# Mutating a minibinder against an archaeal thymine-DNA glycosylase

The surface covered by the binder is made up of several helices and loops of a thymine-DNA glycosylase from a Candidatus Bathyarchaeota archaeon, and mixes aromatic, aliphatic and charged side chains. The binder is a 65-residue protein with three helices. All structures here are predictions, and every change in binding is calculated from them rather than measured.

Target sequence: MDILRKEFPRPKWITPIKDPFETLIITIISQNTNDRNTARAFEKLSNAFQIAPQALANAETTEIEECLKVAGLYRNKAKVIKEVSRIILEDLGGSLEKILNMPLDEARRALMQLPGVGAKTADVVLLFAAKKPTIPVDTHVNRVSKRLGLAPVDGDYEKVRKALQRLYPPEDYLDAHIFLILLGRKFCRARNPLCRQCPVSSLCPSRKV

Starting binder: NKFEKLTFDEMLDLMEKLLEKVEKGDEKAIEELKELAKTMIEKMPDDESFGIIIGFLIFIKRVLQ

The two are predicted to dock like this:
């Protein structure tokens, strides 16, 4: 981790996020949608509504749909967003705090009971909003960890997550997650990896010279 | 647009520098950060950086209010 922190210092704009509901909404929008359209959809939604359970639970589904049109599956996402917001408002006292104060495994299971929330979405909310020790596995984390030999090549989401979590102390999970993403963006690309420029090339069993 | 020639990674580097100025009380940097943030939303890469993009978008929302 110390060598990695020298090569990829955590950017200041990646600070711990304090709004778990906003994190949940952005993450739902991002499903099956690229980063550009996720950003556009979230900007439109936040201009039209406060990103809060009461505002979104009370919004008309068609108004939410209009904000999300640039994102894939926008009719389903609008229904999910409204339903999740209503559950949080009416059943959870208006916030995710009750869930996020549970022990990690219990909190993770409770989040996954929400509509449209799978393991990856739950892990993002837990790590970024609640500072809980879990490592979300996105496409960069999956590819880079497998190429580096940190996770089994044929591992599914949970096998990759658990393999990475065995390698790092829990306090390092956010930095480990960010490093794998930055490495995958800048060097260990899906196509034409830049192994000659990669700062961990000498340690990489998949290195292409 | 004064940011048009920058790559997205160069815009991230500029955002880091502007944040340092804002922390030191440079109020002019706040307006430049808002303009940069709008350009970054428009020029967002066609990529999937799930964990990073979530943190970035929440930060950008705070800047744009």
């Amino acid at each position: 981790m110390d060598i990695l922190r020298k090569e990829f210092p955590r950017p200041k704009w990646i600070t711990p996020i304090k709004d778990p509901f906003e994190t949940l909404i952005i993450t739902i929008i991002s499903q099956n949608t690229n980063d550009r359209n996720t950003a556009r959809a979230f900007e439109k939604l936040s201009n039209a509504f406060q990103i809060a359970p009461q505002a979104l639970a009370n919004a008309e589904t068609t108004e939410i749909e209009e904000c999300l049109k640039v994102a894939g599956l926008y009719r389903n996402k609008a229904k999910v967003i409204k339903e999740v917001s209503r559950i949080i408002l009416e059943d959870l006292g208006g916030s995710l705090e009750k869930i996020l104060n549970m022990p990690l495994d219990e909190a993770r299971r409770a989040l996954m009971q929400l509509p449209g929330v799978g393991a990856k979405t739950a892990d993002v909310v837990l790590l970024f909003a609640a500072k809980k020790p879990t490592i979300p596995v996105d496409t960069h984390v999956n590819r880079v960890s497998k190429r580096l030999g940190l996770a089994p090549v044929d591992g599914d989401y949970e096998k990759v997550r658990k393999a990475l979590q065995r390698l790092y102390p829990p306090e390092d999970y956010l930095d480990a997650h960010i490093f794998l993403i930055l490495l995958g963006r800048k060097f260990c690309r899906a196509r034409n990896p830049l192994c000659r420029q990669c700062p961990v090339s000498s340690l990489c069993p998949s290195r292409k010279v | 647009n004064k940011f048009e020639k920058l790559t997205f990674d160069e815009m991230l580097d500029l955002m880091e520098k502007l944040l340092e100025k804002v922390e030191k009380g440079d109020e002019k940097a706040i307006e430049e950060l808002k303009e940069l943030a709008k350009t970054m939303i428009e020029k967002m890469p066609d990529d999937e950086s799930f964990g990073i993009i979530i943190g970035f978008l929440i930060f950008i929302k705070r800047v744009l209010q």

Each design mutates the working design, the highest-ranked binder so far, and is compared with it. Mutations always refer to the binder. The starting sequence has no reliably predicted position on the target.

## Design 1: E16Y and P45A

The combination of E16Y in helix 1 and P45A in the loop before helix 3 is disfavored by the calculation. Neither this variant nor its parent docks convincingly, so contacts cannot explain the difference.

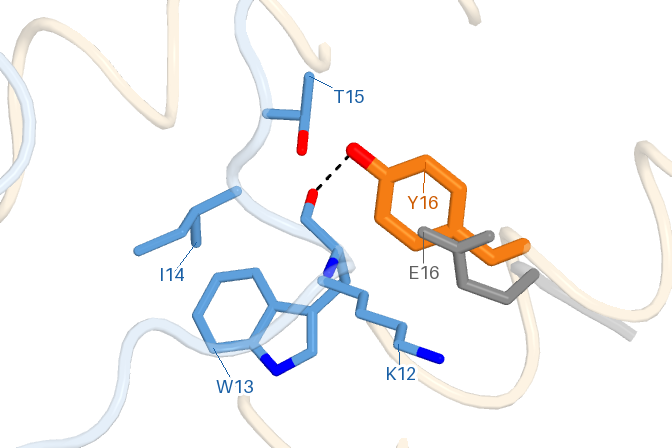
E16Y near target K12, W13, I14 and T15, with the old binder laid onto the new pose, the old side chain gray, the new one orange and target residues blue. Dashes in these pictures mark polar contacts in a single prediction; only those that persist from model to model count as bonds in the text.

## Design 2: P45F and K61R

With P45F in the loop and K61R in helix 3, the binder ranks lower. The first mutation replaces a rigid proline with an aromatic residue, and the second conserves a positive charge. The placement is still too uncertain to interpret, and the starting sequence is kept.

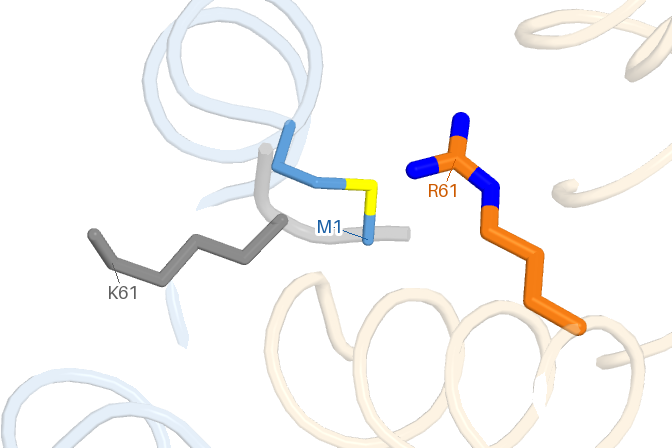
K61R and target M1, with the old binder superimposed on the new pose.

## Design 3: D46A and G55Q

D46A in the loop and G55Q in helix 3 are together predicted to be beneficial, and give the new working design. A defined pose emerges, in which A46 rests against target N34 and Q55 hydrogen-bonds to target E22 and T23. Glutamine offers an amide that glycine lacks and is a better helix former, while losing the aspartate may ease the approach to target D35. Either could contribute.

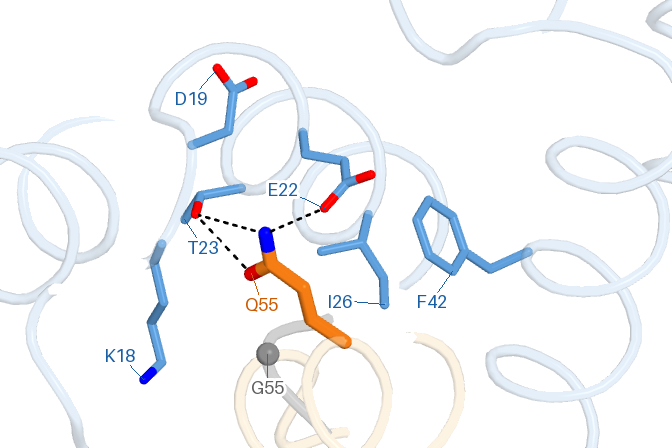
G55Q among target D19, E22, T23 and I26, with the old binder superimposed on the new pose.

## Design 4: F8W and M15F

Introducing F8W and M15F, both in helix 1, yields a binder that is inferior by the score. In the working design, F8 only grazes target R185, and M15 lies against target W13. With both side chains enlarged, the pose becomes uncertain again, perhaps because this face of the helix cannot accommodate the bulk. Neither mutation is kept.

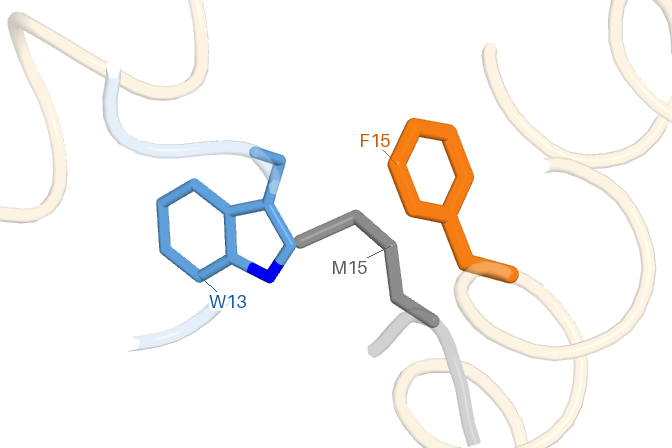
M15F beside target W13.

## Design 5: S49N and I58Q

S49N in the loop and I58Q in helix 3 produce what is expected to be a stronger binder, and both are carried forward. The binder shifts on the target. S49 hydrogen-bonds to target D35 and T38, whereas N49 lies against target H140 and bonds to it through its backbone. Position 58 leaves target F42 and E43, and its new amide hydrogen-bonds to target E22 and T23, the partners Q55 has in design 3.

The shift also brings binder I52 onto target I14 and binder K61 onto target S46, at the cost of backbone bonds from the loop to target D35 and R36. The gain may belong to the new placement as a whole.

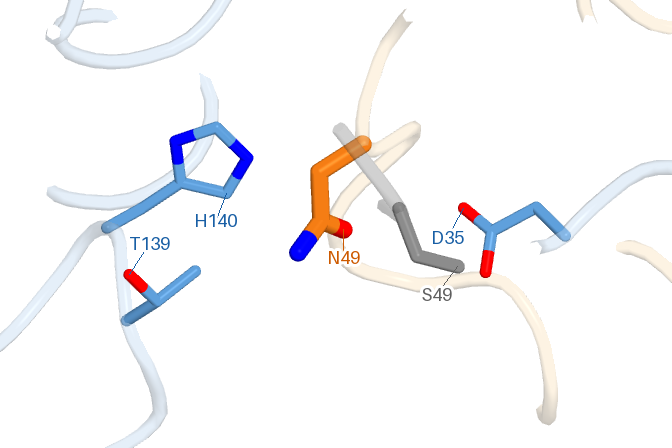
S49N with target D35, T139 and H140, the old binder superimposed on the new pose.

## Design 6: E48M

The loop mutation E48M is predicted to be deleterious and is not adopted. Glutamate makes only glancing contact with target D35 and R185, while methionine packs against D35 and forms backbone hydrogen bonds to target D35 and H140. Its neighbors rearrange, however: binder N49 loses its bond to H140, and binder M44 and A46 change partners. These losses may outweigh the local gain.

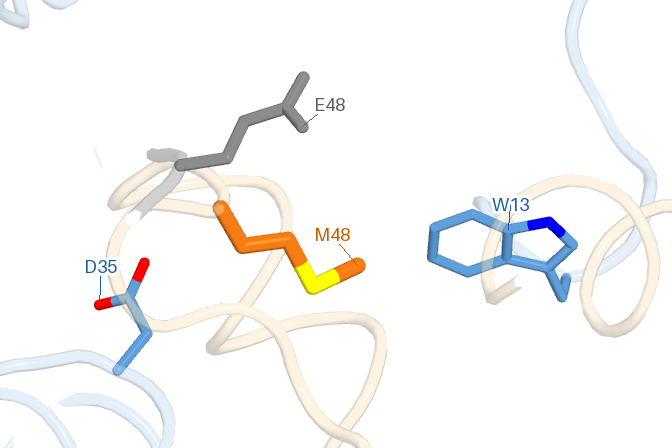
E48M near target W13 and D35, with the old binder superimposed on the new pose.

## Design 7: I52L

I52L, in helix 3, is superior by the score and enters the working design. Both isomers contact the same hydrophobic patch, target W13, I14 and I181. Leucine branches farther from the backbone and suits a helix better, so it probably fits this patch more comfortably. Elsewhere, binder E16 gains a hydrogen bond to the backbone of target W13, and binder N49 reaches target T139.

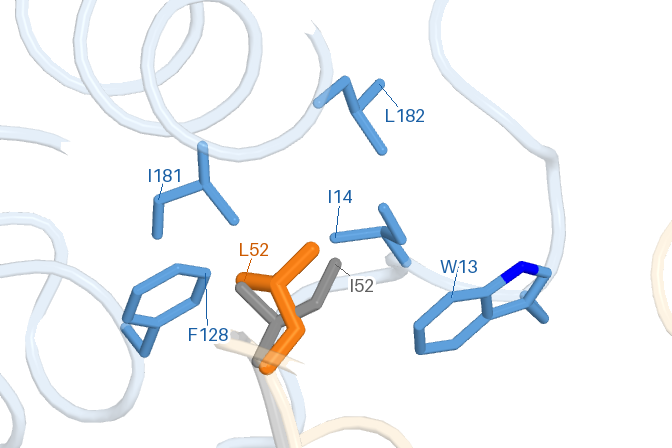
I52L among target W13, I14, F128, I181 and L182.

## Design 8: F50N and L57Y

The helix 3 mutations F50N and L57Y are strongly disfavored by the calculation. F50 packs against target W13 and R185, whereas asparagine gives up both and touches target H140. L57 sits among target I26, T38, A39 and F42, and tyrosine keeps all but T38. Losing a large nonpolar side chain and crowding a compact site are both plausible causes. The working design is unchanged.

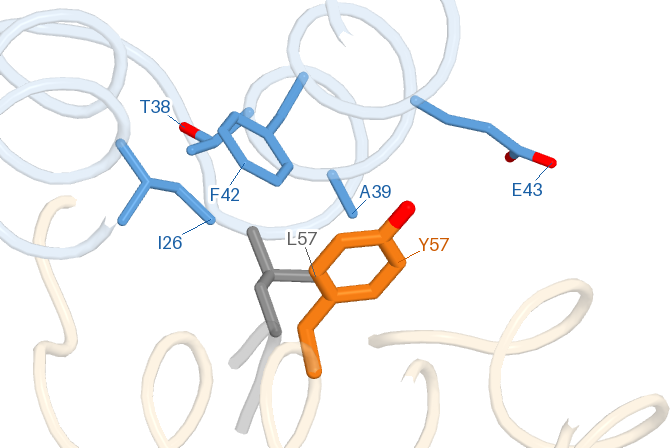
L57Y among target I26, T38, A39, F42 and E43.

## Design 9: E16Q, A46I and F50V

A design carrying E16Q, A46I and F50V ranks far lower and is set aside. In the working design, E16 packs against target P11 and K12 and hydrogen-bonds to the backbone of target K12 and W13. Binder A46 touches target R36, and F50 provides aromatic packing. The variant loses a charge, gains bulk in the loop and shrinks position 50, and no dependable pose remains to show which matters most.

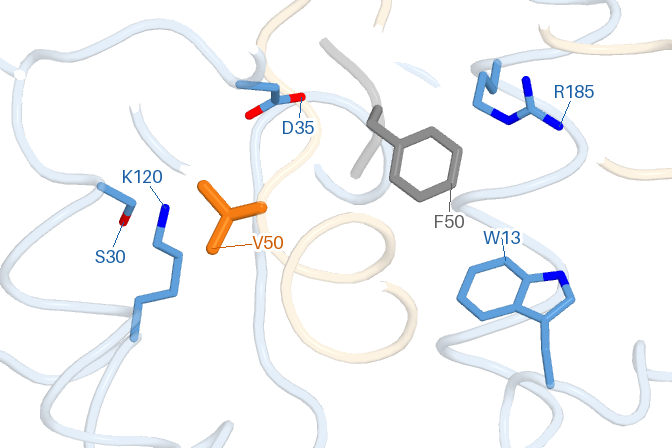
F50V near target W13, S30, D35, K120 and R185, with the variant superimposed on the earlier design's pose.

## Design 10: L6M and E23D

L6M and E23D are jointly predicted to be neutral, and are not retained. Loop position 6 has no persistent contact with the target in either form. In helix 1, the shorter aspartate loses glutamate's packing against target K12 but keeps the salt bridge, suggesting that charge matters more than length here.

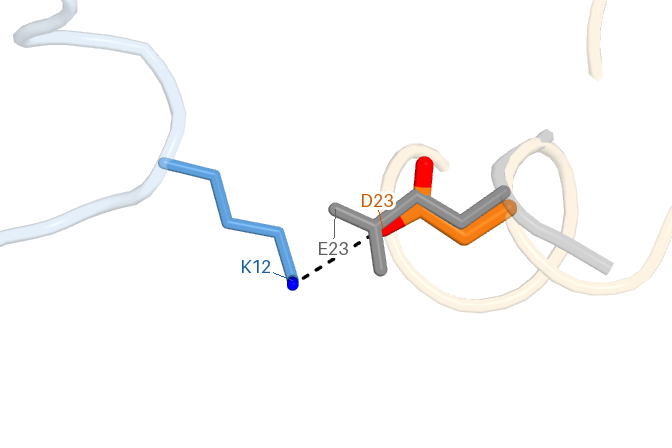
E23D beside target K12.

## Design 11: E16V and A46Y

With E16V and A46Y, the design is expected to be a much weaker binder and is dropped. Valine has no carboxylate to accept hydrogen bonds from the backbone of target K12 and W13, and only brushes W13. Tyrosine preserves the contact with target R36, but binder M44 loses its backbone bond to that residue as binder E42 gains one. Positions 16 and 46 change together, as in design 9, so their effects cannot be separated.

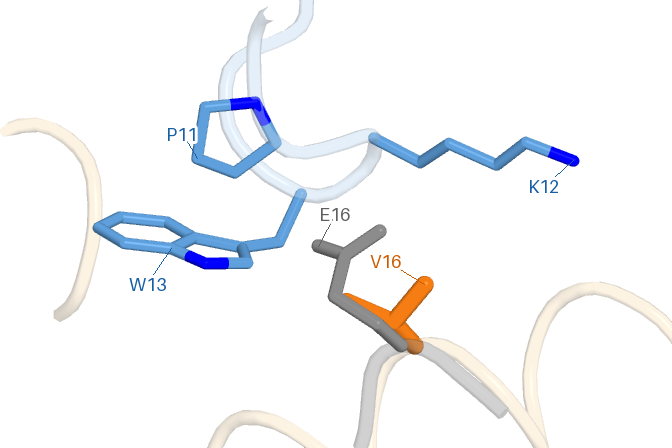
E16V beside target P11, K12 and W13.

## Design 12: E27K, I54V and F56L

The combination of E27K, I54V and F56L ranks about level with the working design, which stays in place. The charge reversal in helix 2 lies away from the interface. In helix 3, V54 keeps target T23 and I26 but loses T27, and L56 packs against target W13 as phenylalanine does.

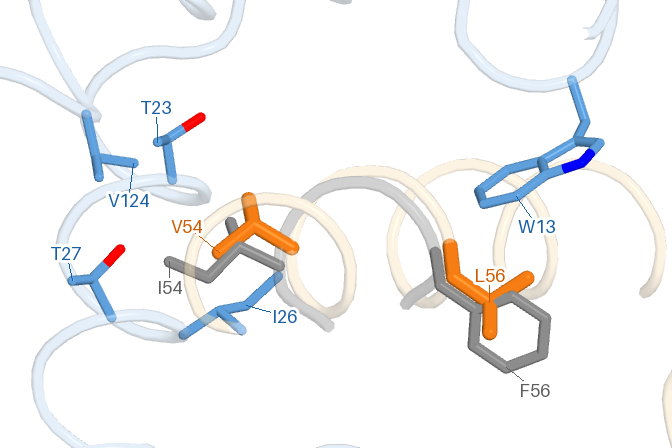
I54V and F56L with target W13, T23, I26, T27 and V124.

## Design 13: F56L

F56L alone is predicted to be neutral and is not adopted. Contact with target W13 persists, so an aromatic ring appears unnecessary. As in design 12, binder P45 gains a backbone bond to target R36, while binder N49 stops packing against target H140.

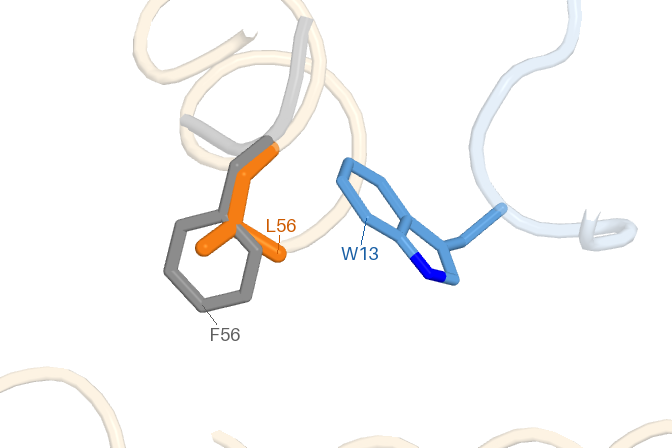
F56L beside target W13.

## Design 14: E20S

The calculation is indifferent to E20S in helix 1, and the glutamate stays. It packs against target K12, which serine scarcely reaches. The contact seems dispensable, perhaps because binder E23 supplies the salt bridge to that lysine.

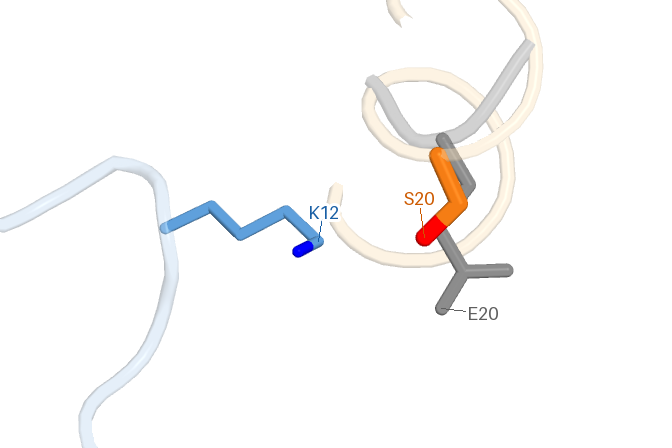
E20S beside target K12.

## Design 15: F56M and R62Q

F56M and R62Q, both in helix 3, are together inferior by the score and are discarded. Methionine still lies against target W13. R62 packs against target I17 and forms salt bridges with target D19 and E22, whereas neutral glutamine merely grazes target K18. The lost charge pairing is the likelier cause, although neither mutation is tested alone.

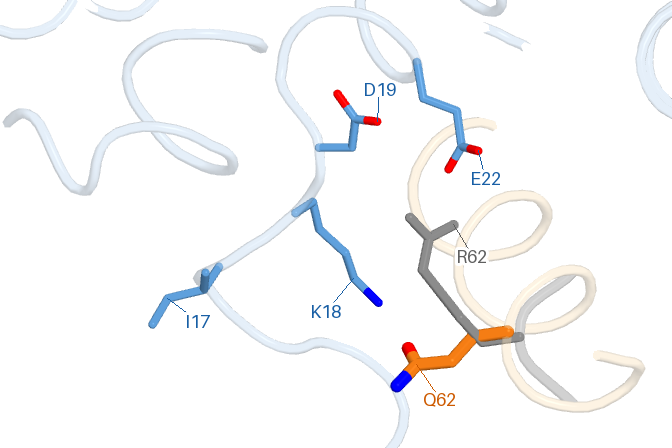
R62Q near target I17, K18, D19 and E22.

## Design 16: E48M, G51S and F56L

E48M, G51S and F56L together rank higher, and all three join the working design. M48 packs against target D35 and R185 and bonds to both through its backbone, where glutamate hardly touches D35. At the start of helix 3, G51 makes only faint contacts, whereas S51 packs against target F128 and H177 and hydrogen-bonds to the histidine. L56 stays on target W13.

E48M is disfavored in design 6, on an earlier background, and F56L alone is neutral. This points toward the serine, which is small enough to enter a tight site and can also form a hydrogen bond, but the mutations may instead depend on one another.

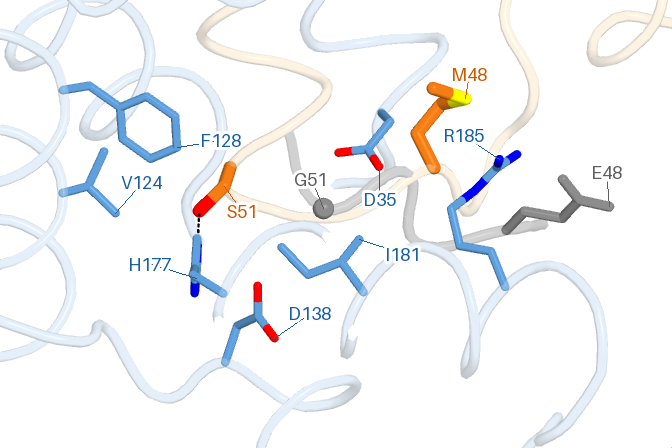
G51S and E48M among target D35, F128, H177, I181 and R185, with the old binder superimposed on the new pose.

## Design 17: M15L and E42R

M15L in helix 1 and E42R in helix 2 leave the ranking essentially unchanged and are not kept. Leucine takes over methionine's packing against target W13. Position 42 only skims target R40 with either charge, which may be why the reversal is tolerated.

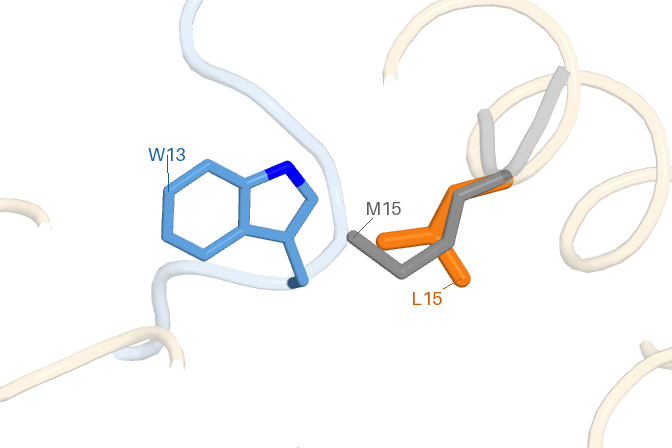
M15L beside target W13.

## Design 18: I53T and I54V

The helix 3 pair I53T and I54V is predicted to be neutral, so both isoleucines remain. Threonine keeps the packing against target D35 and adds a hydrogen bond, while valine still touches target T23 and I26. Binder F50 loses contact with target T121, and small gains and losses may cancel.

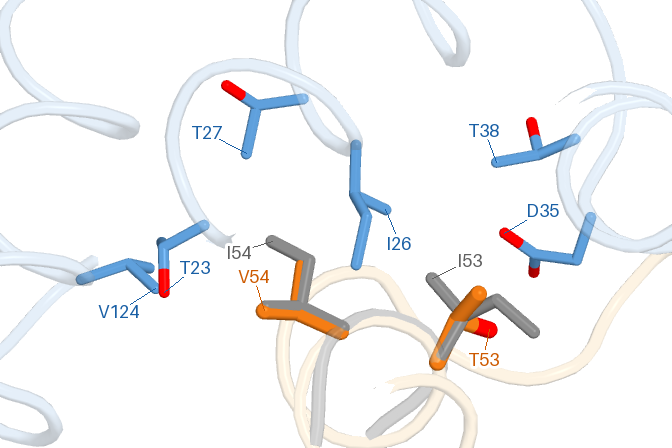
I53T and I54V with target T23, I26, T27, D35, T38 and V124.

## What the predictions favor

Design 16 is the best overall, ranking far above the start and having a confidently predicted interface. It carries D46A, E48M, S49N, G51S, I52L, G55Q, F56L and I58Q.

Final binder: NKFEKLTFDEMLDLMEKLLEKVEKGDEKAIEELKELAKTMIEKMPADMNFSLIIQLLQFIKRVLQ

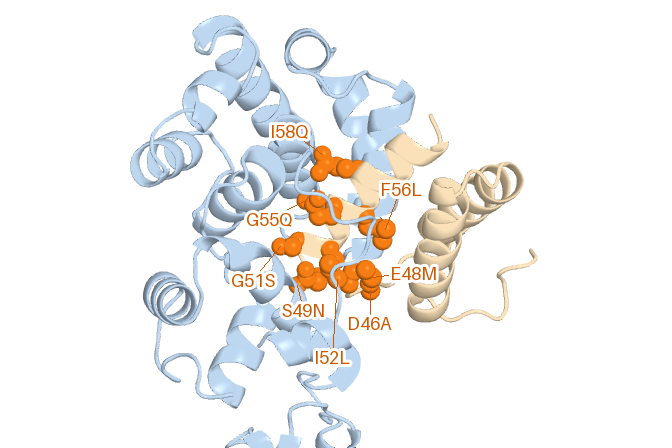
The final complex, with the target pale blue, the binder pale orange and side chains that differ from the start as orange spheres.

The predictions favor a nonpolar face around target W13, built from binder positions 12, 15, 19, 52, 56 and 59. Leucine is preferred to isoleucine at 52, the clearest single-mutation gain, and is also accepted at 15 and 56. Binder L57 and an isoleucine or valine at 54 cover target I26. F50, now against target T27, K120, T121 and V124, is replaced only in designs that rank far lower.

Polar side chains complete the modelled interface: S51 bonds to target H177, N49 to target D138 and H140, and Q58 to target T23. The preceding loop meets target D35 and R36 largely through its backbone. Acidic residues at binder positions 16 and 23 suit the loop around target K12, while a basic helix 3 terminus suits target E22, which pairs with binder K61 in the final pose.

The changes to avoid, with the caveat that each is seen only in combination, are replacing E16, shrinking F50, neutralizing R62, enlarging A46, and placing bulkier aromatic side chains at positions 8, 15 and 57.